# Nanobody substitutions against a DUF3783 protein

The target is a DUF3783 domain-containing protein from Lachnospiraceae.

Target sequence: MIKTNGEQVLLYGMKDLEKERRLKGILIRMGVRIKNVSFTQCGEKVGYLAGIKGFEPNVSMEEKEPVQEEMMILKGFSNMRLDLLLKEMKKNNARVDLKAIITENNQHWNLWELSEELRKEHEAMKQS

Starting nanobody, numbered sequentially rather than by an antibody scheme: DVQLVESGGGLVQPGGSLRLSCAYSGSNFRLVSVDWYRQAPGKERELVAGISVDDADYADSTNYADSVKGRFTISRDSAKNTVYLQMNSLKPEDTAVYYCNAEVWIGIRASEYWGQGTQVTVSS

Structure prediction before any mutation:
């Protein structure tokens, strides 16, 4: 079987170089494509950053602070592969603040919008 | 919306046994894995055992730290939403606070949750 998969991870804002190296090692061993996202790209739509057809770069300049959390955005994984990645990250002490899959809806959001939504869900869950 | 509650710790003599429980509860989540960690005084928290739960065949997979292989067994009772750590042939080196950790999906986000810990003391 020729294995071709569109598995891709967008990595943003990694704060610890050793952790980043361990995480990228996991991704490389799993055959996952890595796209590094810079602090200056928070205004870009997730779909654009992920190379999804039909998305254009955002030409506007915003004065907002970049997202402060580390983020991983996951595209093209099966549930089994998602769970394997998460298990490998725990085994290698490679925790990331915000980890999310890309969807038909959230591909239209920029990183500020995505991070805000993820924070709201996380805070609500902590109070339950 | 996910809570983890550990129980079953206590004081036991060397060679003894304990069974720890981690009850997980909440709504609208999908469990990926449950792991037991431990932290002895003055040491870093370390992984002890883990169980992965996202298998269509209900064939959970397990893993263990080398220091506990053959003595500890992790298992899951899905009907009770509980993961167990059976600890046999306990040694003074096993003395630690044991923490339950779960990785879950809630909607599009993967998150970790921790319990508050349960003390295990192995002493004569």
């Amino acid at each position: 079987m020729i294995k071709t998969n569109g598995e891709q991870v967008l990595l943003y804002g990694m704060k610890d170089l050793e952790k980043e190296r361990r995480l990228k090692g996991i991704l490389i061993r799993m055959g996952v494509r890595i796209k590094n996202v810079s602090f200056t790209q928070c205004g870009e739509k997730v779909g654009y950053l992920a190379g999804i057809k039909g998305f254009e770069p955002n030409v506007s300049m915003e004065e907002k602070e970049p997202v402060q959390e580390e983020m991983m955005i996951l595209k093209g994984f099966s549930n089994m592969r998602l769970d394997l990645l998460l298990k490998e990250m725990k085994k290698n002490n490679a925790r990331v603040d915000l980890k999310a899959i890309i969807t038909e809806n959230n591909q239209h959001w920029n990183l500020w919008e995505l991070s805000e939504e993820l924070r709201k869900e996380h805070e609500a869950m902590k109070q339950s | 919306d996910v809570q983890l509650v550990e129980s079953g710790g206590g004081l036991v003599q060397p060679g003894g046994s304990l069974r720890l429980s981690c009850a997980y509860s909440g709504s609208n989540f999908r469990l990926v894995s449950v792991d037991w960690y431990r932290q002895a005084p003055g040491k870093e928290r370390e992984l002890v055992a883990g169980i992965s739960v996202d298998d269509a065949d209900y064939a959970d997979s397990t893993n263990y730290a080398d220091s506990v292989k053959g003595r500890f067994t992790i298992s899951r009772d899905s009907a009770k939403n509980t993961v167990y750590l059976q600890m046999n042939s306990l040694k003074p080196e096993d003395t630690a606070v044991y923490y339950c950790n779960a990785e879950v999906w809630i909607g599009i986000r993967a998150s970790e949750y921790w319990g508050q810990g349960t003390q295990v003391t192995v002493s004569s």

Every structure and effect described here is computed, and none has been confirmed by experiment.

## Ser52Glu

The binder's Ser52, in CDR2, rests against the target's Lys87. The first candidate replaces it with glutamate and is predicted to bind worse, so the starting design remains the incumbent, the best so far. Glu52 still touches Lys87 but forms no salt bridge, and may be paying to shed water without gaining a charge partner.

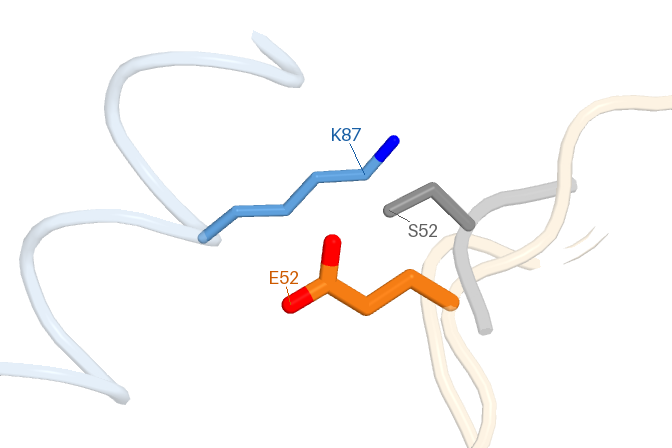
Ser52Glu beside the target's Lys87, with the old side chain gray, the new one orange and target residues blue. Each close-up shows one of several predicted models, with close polar atoms joined by dashes; the text goes by what most predictions agree on, which may be fewer bonds.

## Val32Tyr, Asp35Trp, Ile108Glu and Ala110Glu

In CDR1, Val32 touches the target's Asp83, Leu86 and Lys87, while Asp35 pairs with its Lys90. In CDR3, Ile108 and Ala110 make backbone hydrogen bonds to the target's Ile101 and Lys99, and pack against its Leu118 and Leu86, respectively.

The set is predicted to diminish binding sharply and is dropped. No reliable pose emerges. Crowding, a lost salt bridge and charges on a greasy surface are all plausible causes.

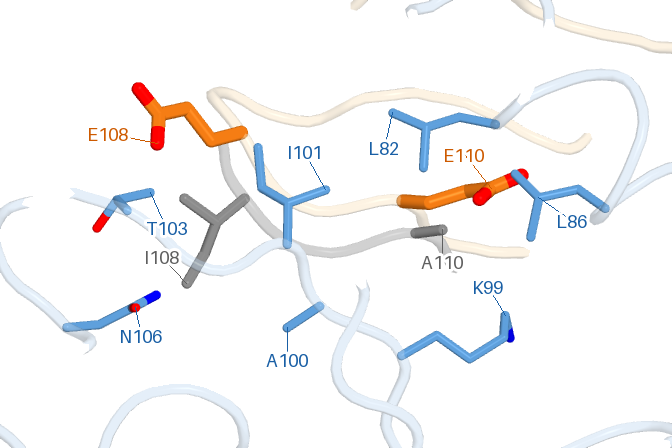
Ile108Glu and Ala110Glu on the incumbent's pose, near target Leu86, Lys99 and Ile101.

## Glu103Leu

Glu103, in CDR3, lies against the target's Leu86 and forms a salt bridge with its Lys99. Leucine here is predicted to be deleterious, and the incumbent stays. It touches the target's Leu86 and Lys87, but the salt bridge disappears, as does a hydrogen bond from framework Tyr37 to the target's Arg95. The added packing probably cannot repay these polar losses.

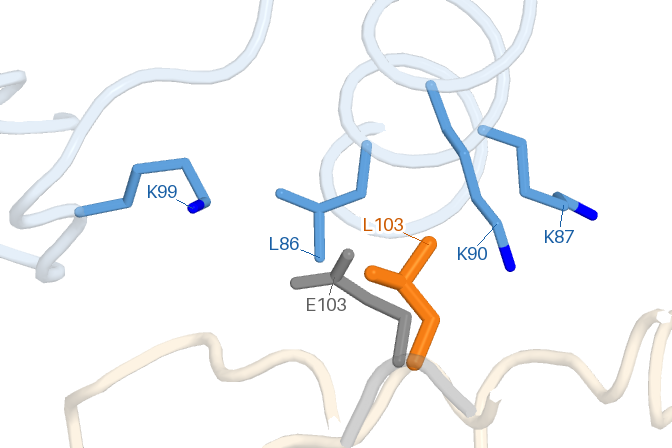
Glu103Leu among target Leu86, Lys87, Lys90 and Lys99.

## Ser52Glu, Glu103Asp, Ile108Phe and Ala110Gly

This candidate revisits Ser52, beside the target's Lys87, and Glu103, paired with its Lys99. It also changes Ile108 and Ala110, whose backbones bond to the target's strand. The combination is predicted to boost binding and becomes the incumbent.

The pose shifts. Glu52 stays against Lys87, while Asp103 forms salt bridges with the target's Lys90 and Arg95. Phe108 retains contact with the target's Ile101 and Leu118 and adds its Ala100, Thr103 and Trp109. Gly110 gives up side-chain packing, but both backbone bonds survive. Broader aromatic packing and new charge pairing may explain the gain, though no substitution can take individual credit.

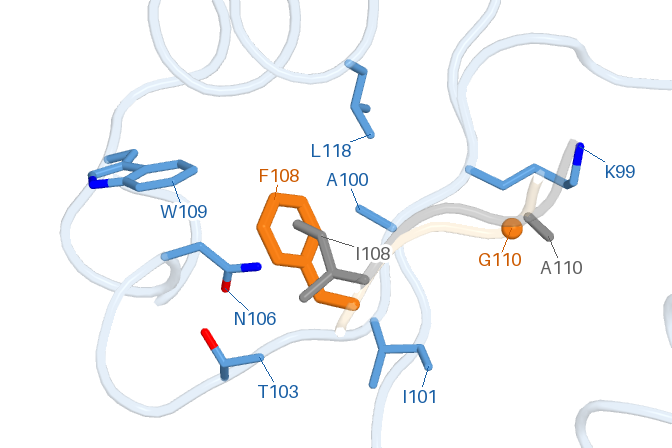
Ile108Phe and Ala110Gly near target Lys99, Ile101, Trp109 and Leu118.

## Glu52Met

The newly installed Glu52 leans on the target's Lys87. With methionine in its place, the candidate is predicted to bind worse, and glutamate stays. Met52 still reaches Lys87, but the binder's Val32 loses its packing there and Val53 its backbone hydrogen bond. Arg30 also loses a hydrogen bond to the target's Asn79. The substitution seems to unsettle the surrounding contacts.

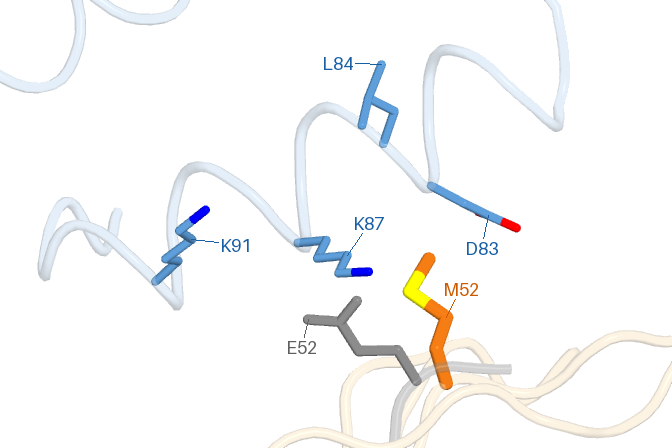
Glu52Met with target Asp83, Leu84, Lys87 and Lys91.

## Gly107Ser

Gly107, in CDR3, only grazes the target's Ile101. Serine is predicted to be neutral and is not adopted. It makes no lasting contact with the target, which probably explains why it matters so little.

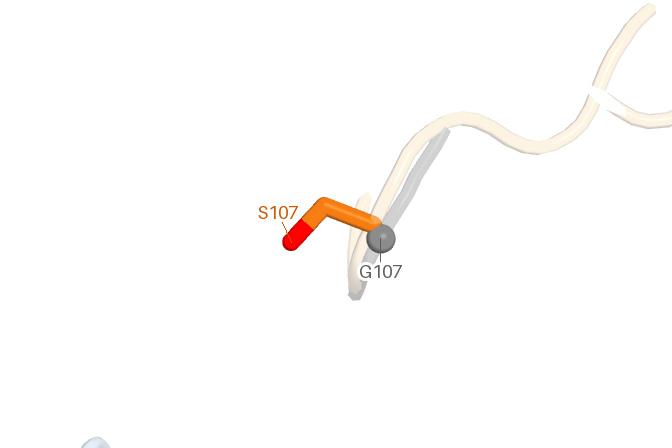
Gly107Ser, with no target residue close enough to draw.

## Asp55Tyr

Asp55, in CDR2, has no consistent contact with the target. Changing it to tyrosine is predicted to be beneficial, making this candidate the incumbent. Tyr55 merely brushes the target's Asp83, so contacts explain little. Removing a negative charge near that aspartate may help.

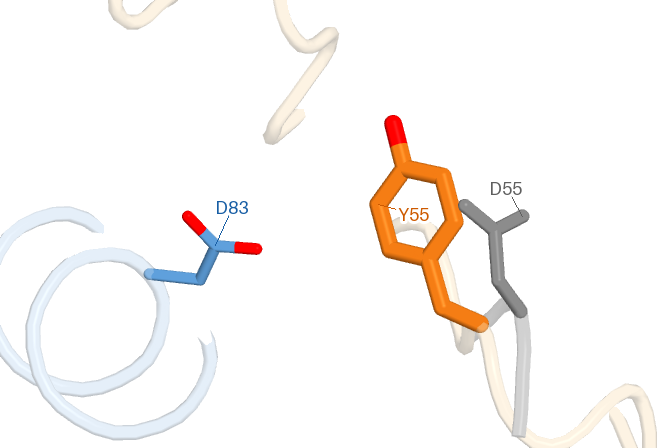
Asp55Tyr near the target's Asp83.

## Arg30Leu

Arg30, in CDR1, packs against and hydrogen-bonds to the target's Asn79, and forms a salt bridge with its Asp83. The leucine candidate is predicted to bind far worse and is discarded. Its pose is uncertain, but leucine can supply neither polar interaction, suggesting that arginine anchors this edge of the interface.

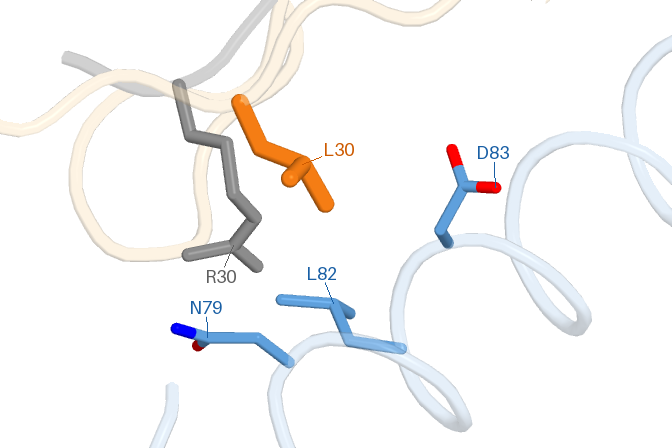
Arg30Leu beside target Asn79, Leu82 and Asp83.

## Glu52Tyr

In the current incumbent, Glu52 touches the target's Lys87 and also forms a salt bridge with its Lys91. Tyrosine is predicted to diminish binding, so glutamate is kept. The ring packs against the target's Lys87 and Lys90 but cannot replace the charge pair. As with methionine, the binder's Val32 and Val53 lose their hold on Lys87, suggesting that bulkier, uncharged residues fit poorly here.

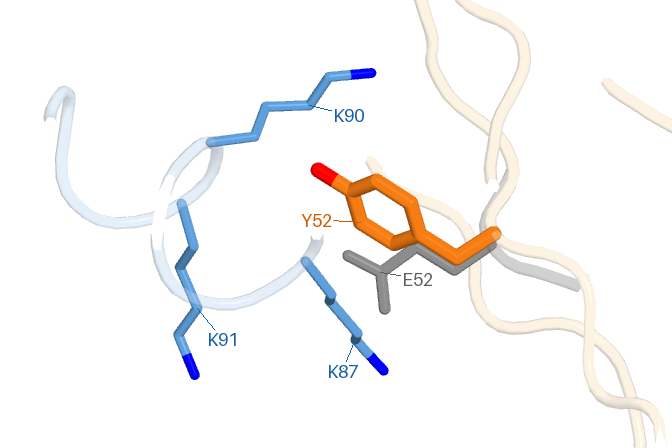
Glu52Tyr among target Lys87, Lys90 and Lys91.

## Val32Ile, Trp105Arg, Phe108Ile and Gly110Lys

Val32 sits against the target's helix around Leu86, Phe108 against its Trp109 and Leu118, and Gly110 along its Lys99. Trp105, in CDR3, packs against the target's Leu82, Leu86 and Ile101, and hydrogen-bonds to Asp83 and the Leu82 backbone.

Together the substitutions are predicted to be strongly deleterious, and the incumbent stands. No dependable pose results. Putting arginine into the hydrophobic site of Trp105 is one plausible cause.

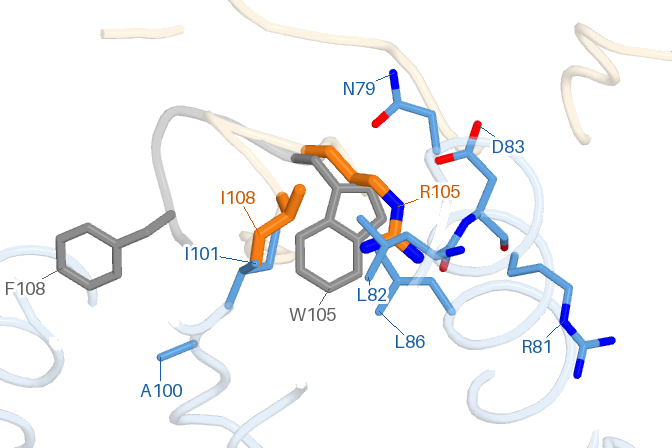
Phe108Ile and Trp105Arg on the incumbent's pose, near target Leu82, Leu86 and Ile101.

## Arg30Val, Ser33Gln, Trp105Val and Glu112Phe

Arg30 and Trp105 both bond to the target's Asp83. Ser33, in CDR1, hydrogen-bonds to the target's Lys90, and Glu112, in CDR3, pairs with its Arg95.

This candidate is predicted to bind much worse and is set aside without a credible pose. Losing Arg30 was costly on its own, and shrinking Trp105 or removing the charge of Glu112 could add to the damage.

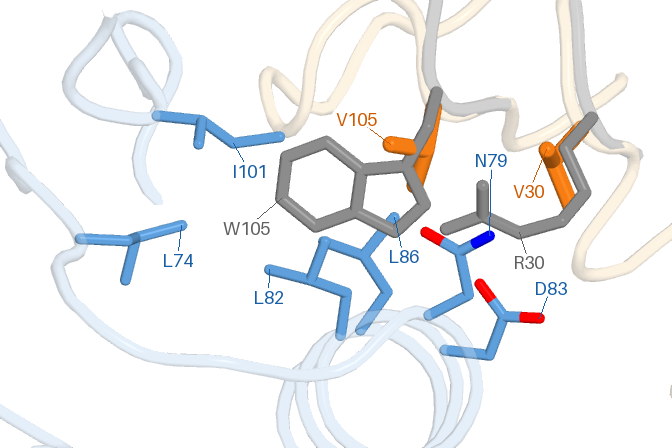
Trp105Val and Arg30Val on the incumbent's pose, near target Asn79, Leu82, Asp83 and Leu86.

## Val32Ile, Tyr58Asp, Asp103Glu and Phe108Ile

Val32 contacts the target's helix, Asp103 pairs with its Arg95, and Phe108 packs by its Trp109 and Leu118. Tyr58, in CDR2, makes no persistent contact.

A large drop in binding is predicted, so the incumbent remains. The candidate cannot be placed with confidence. Glu103 and Ile108 both worked in the starting design, so either their surroundings now matter or the other substitutions are responsible.

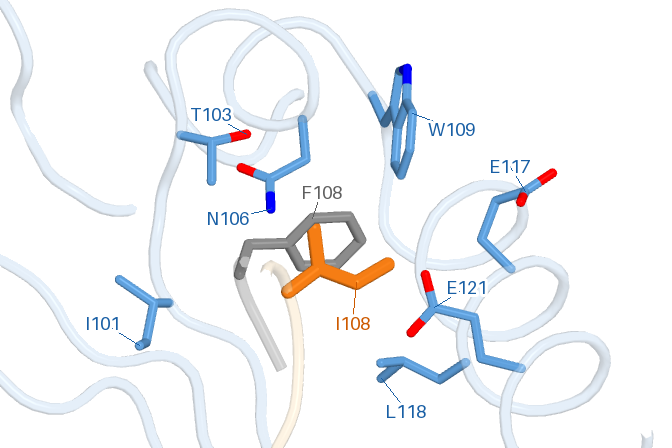
Phe108Ile near target Ile101, Thr103, Trp109 and Leu118.

## Ser33Ala, Asp103Tyr, Arg109Ile and Tyr113Pro

Ser33 bonds to the target's Lys90 and Asp103 to its Arg95. In CDR3, Arg109 packs against the target's Leu118 and pairs with its Glu121, while Tyr113 rests on its Met125.

The net effect is predicted to be neutral, and nothing is carried forward. Ala33 and Tyr103 pack against Lys90, and Tyr103 hydrogen-bonds to Arg95. Ile109 still touches Leu118 and Glu121, and Pro113 still touches Met125. New contacts, including one from the binder's Val2 to Met125, may offset the lost salt bridges.

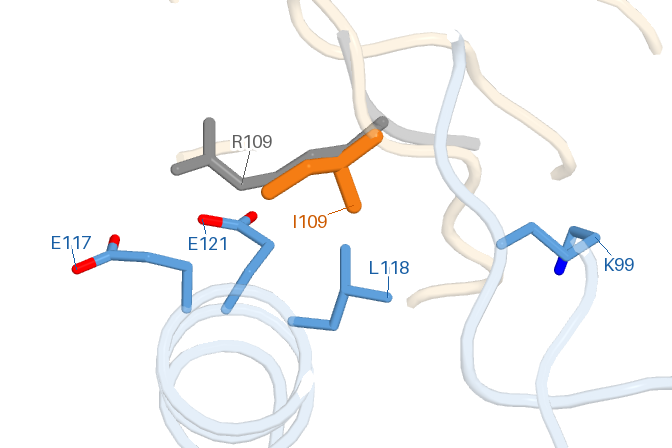
Arg109Ile with target Lys99, Glu117, Leu118 and Glu121.

## Ser33Thr, Val53Ile, Gly110Ala and Ser111Gly

Ser33 hydrogen-bonds to the target's Lys90. The backbones of Val53 and Gly110 bond to its Lys87 and Lys99, and Ser111, in CDR3, touches its Met125.

The candidate is predicted to bind about equally well, leaving the incumbent in place. All these hydrogen bonds persist. Ala110 adds packing against the target's Leu86 and Lys99, while Gly111 nearly loses Met125. Such conservative substitutions probably leave the geometry intact.

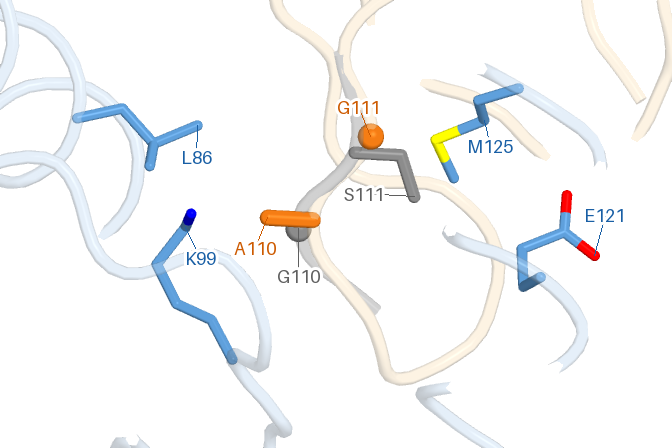
Gly110Ala and Ser111Gly near target Leu86, Lys99, Glu121 and Met125.

## Arg109Glu, Gly110Ala, Glu112Lys and Tyr113Glu

Arg109 and Glu112 form salt bridges with the target's Glu121 and Arg95, respectively. Gly110 bonds to its Lys99 backbone, and Tyr113 contacts its Met125.

These substitutions are predicted to diminish binding greatly and are not kept. No trustworthy pose is found. Ala110 has been tolerated before, so suspicion falls mainly on the charge reversals, which would turn attraction into repulsion.

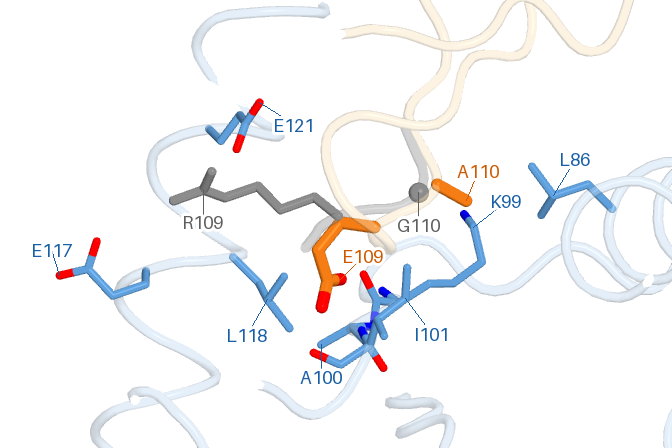
Arg109Glu and Gly110Ala on the incumbent's pose, near target Lys99, Leu118 and Glu121.

## Arg30Asn, Val53Phe, Asp103Gly and Tyr113Asn

Arg30 engages the target's Asn79 and Asp83, Val53 its Lys87, Asp103 its Arg95, and Tyr113 its Met125.

The candidate is predicted to bind far worse, and the incumbent holds. With the pose unresolved, the cause is uncertain, although removing salt bridges from both CDR1 and CDR3 is a reasonable explanation.

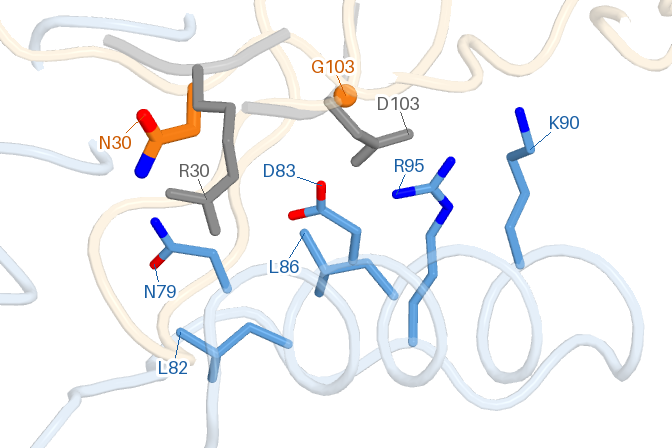
Arg30Asn and Asp103Gly on the incumbent's pose, near target Asn79, Asp83, Lys90 and Arg95.

## Glu52Gln, Val104Gly, Trp105His and Gly110Tyr

Glu52 pairs with the target's Lys91, and Val104, in CDR3, lightly touches its Leu86. Trp105 covers the target's Leu82, Leu86 and Ile101, while Gly110 runs beside its Lys99.

The set is predicted to be severely deleterious and is dropped, having yielded no convincing pose. Histidine offers less hydrophobic surface than tryptophan, and tyrosine may crowd the backbone pairing, but these effects cannot be separated from the rest.

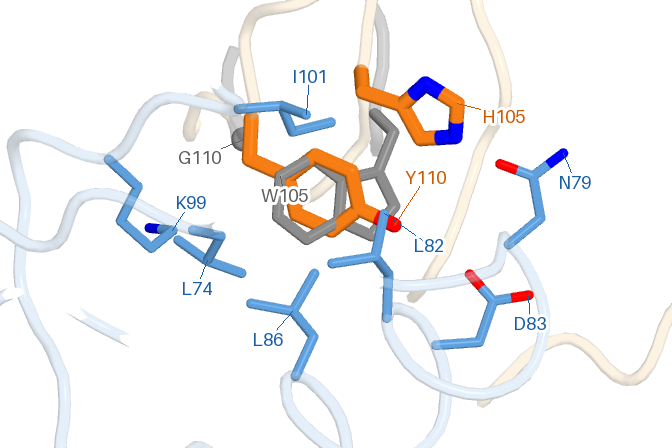
Trp105His and Gly110Tyr on the incumbent's pose, near target Leu82, Leu86, Lys99 and Ile101.

## What the target wants from a binder

The best design carries Ser52Glu, Asp55Tyr, Glu103Asp, Ile108Phe and Ala110Gly. It has a confidently modelled interface and is predicted to bind far better than the start.

Final sequence: DVQLVESGGGLVQPGGSLRLSCAYSGSNFRLVSVDWYRQAPGKERELVAGIEVDYADYADSTNYADSVKGRFTISRDSAKNTVYLQMNSLKPEDTAVYYCNADVWIGFRGSEYWGQGTQVTVSS

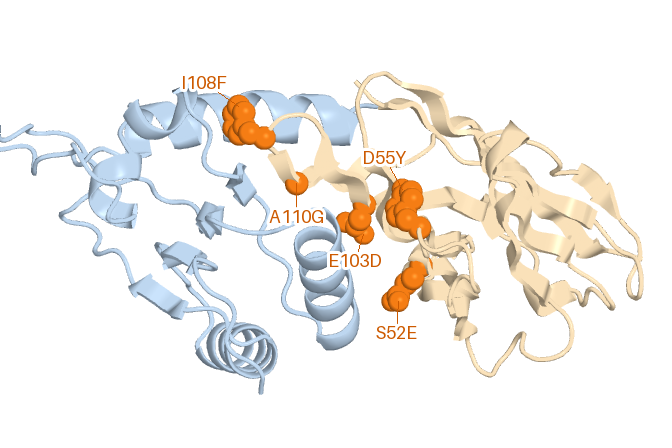
The final complex, with the target pale blue, the binder pale orange and side chains that differ from the start as orange spheres.

The predictions favor an aromatic CDR3 core, with Trp105 on the target's Leu82, Leu86 and Ile101, and Phe108 by its Trp109 and Leu118. Binder positions 108 and 110 pair with the target's strand through their backbones, and glycine or alanine suits 110. These preferences rest on combined substitutions.

Around that core, the predictions favor complementary charges. The best evidence supports Arg30 facing the target's Asp83 and, in the final setting, Glu52 facing its Lys87 and Lys91. Asp35 pairs with the target's Lys90, Asp103 and Glu112 with its Arg95, and Arg109 with its Glu121, although positions 103 and 109 accept uncharged residues in one combination. Tyrosine is preferred to aspartate at binder position 55.

The changes to avoid, on these predictions, are removing Arg30, placing bulky uncharged residues at 52, and combinations that replace Trp105, enlarge position 110 beyond alanine or reverse the paired charges.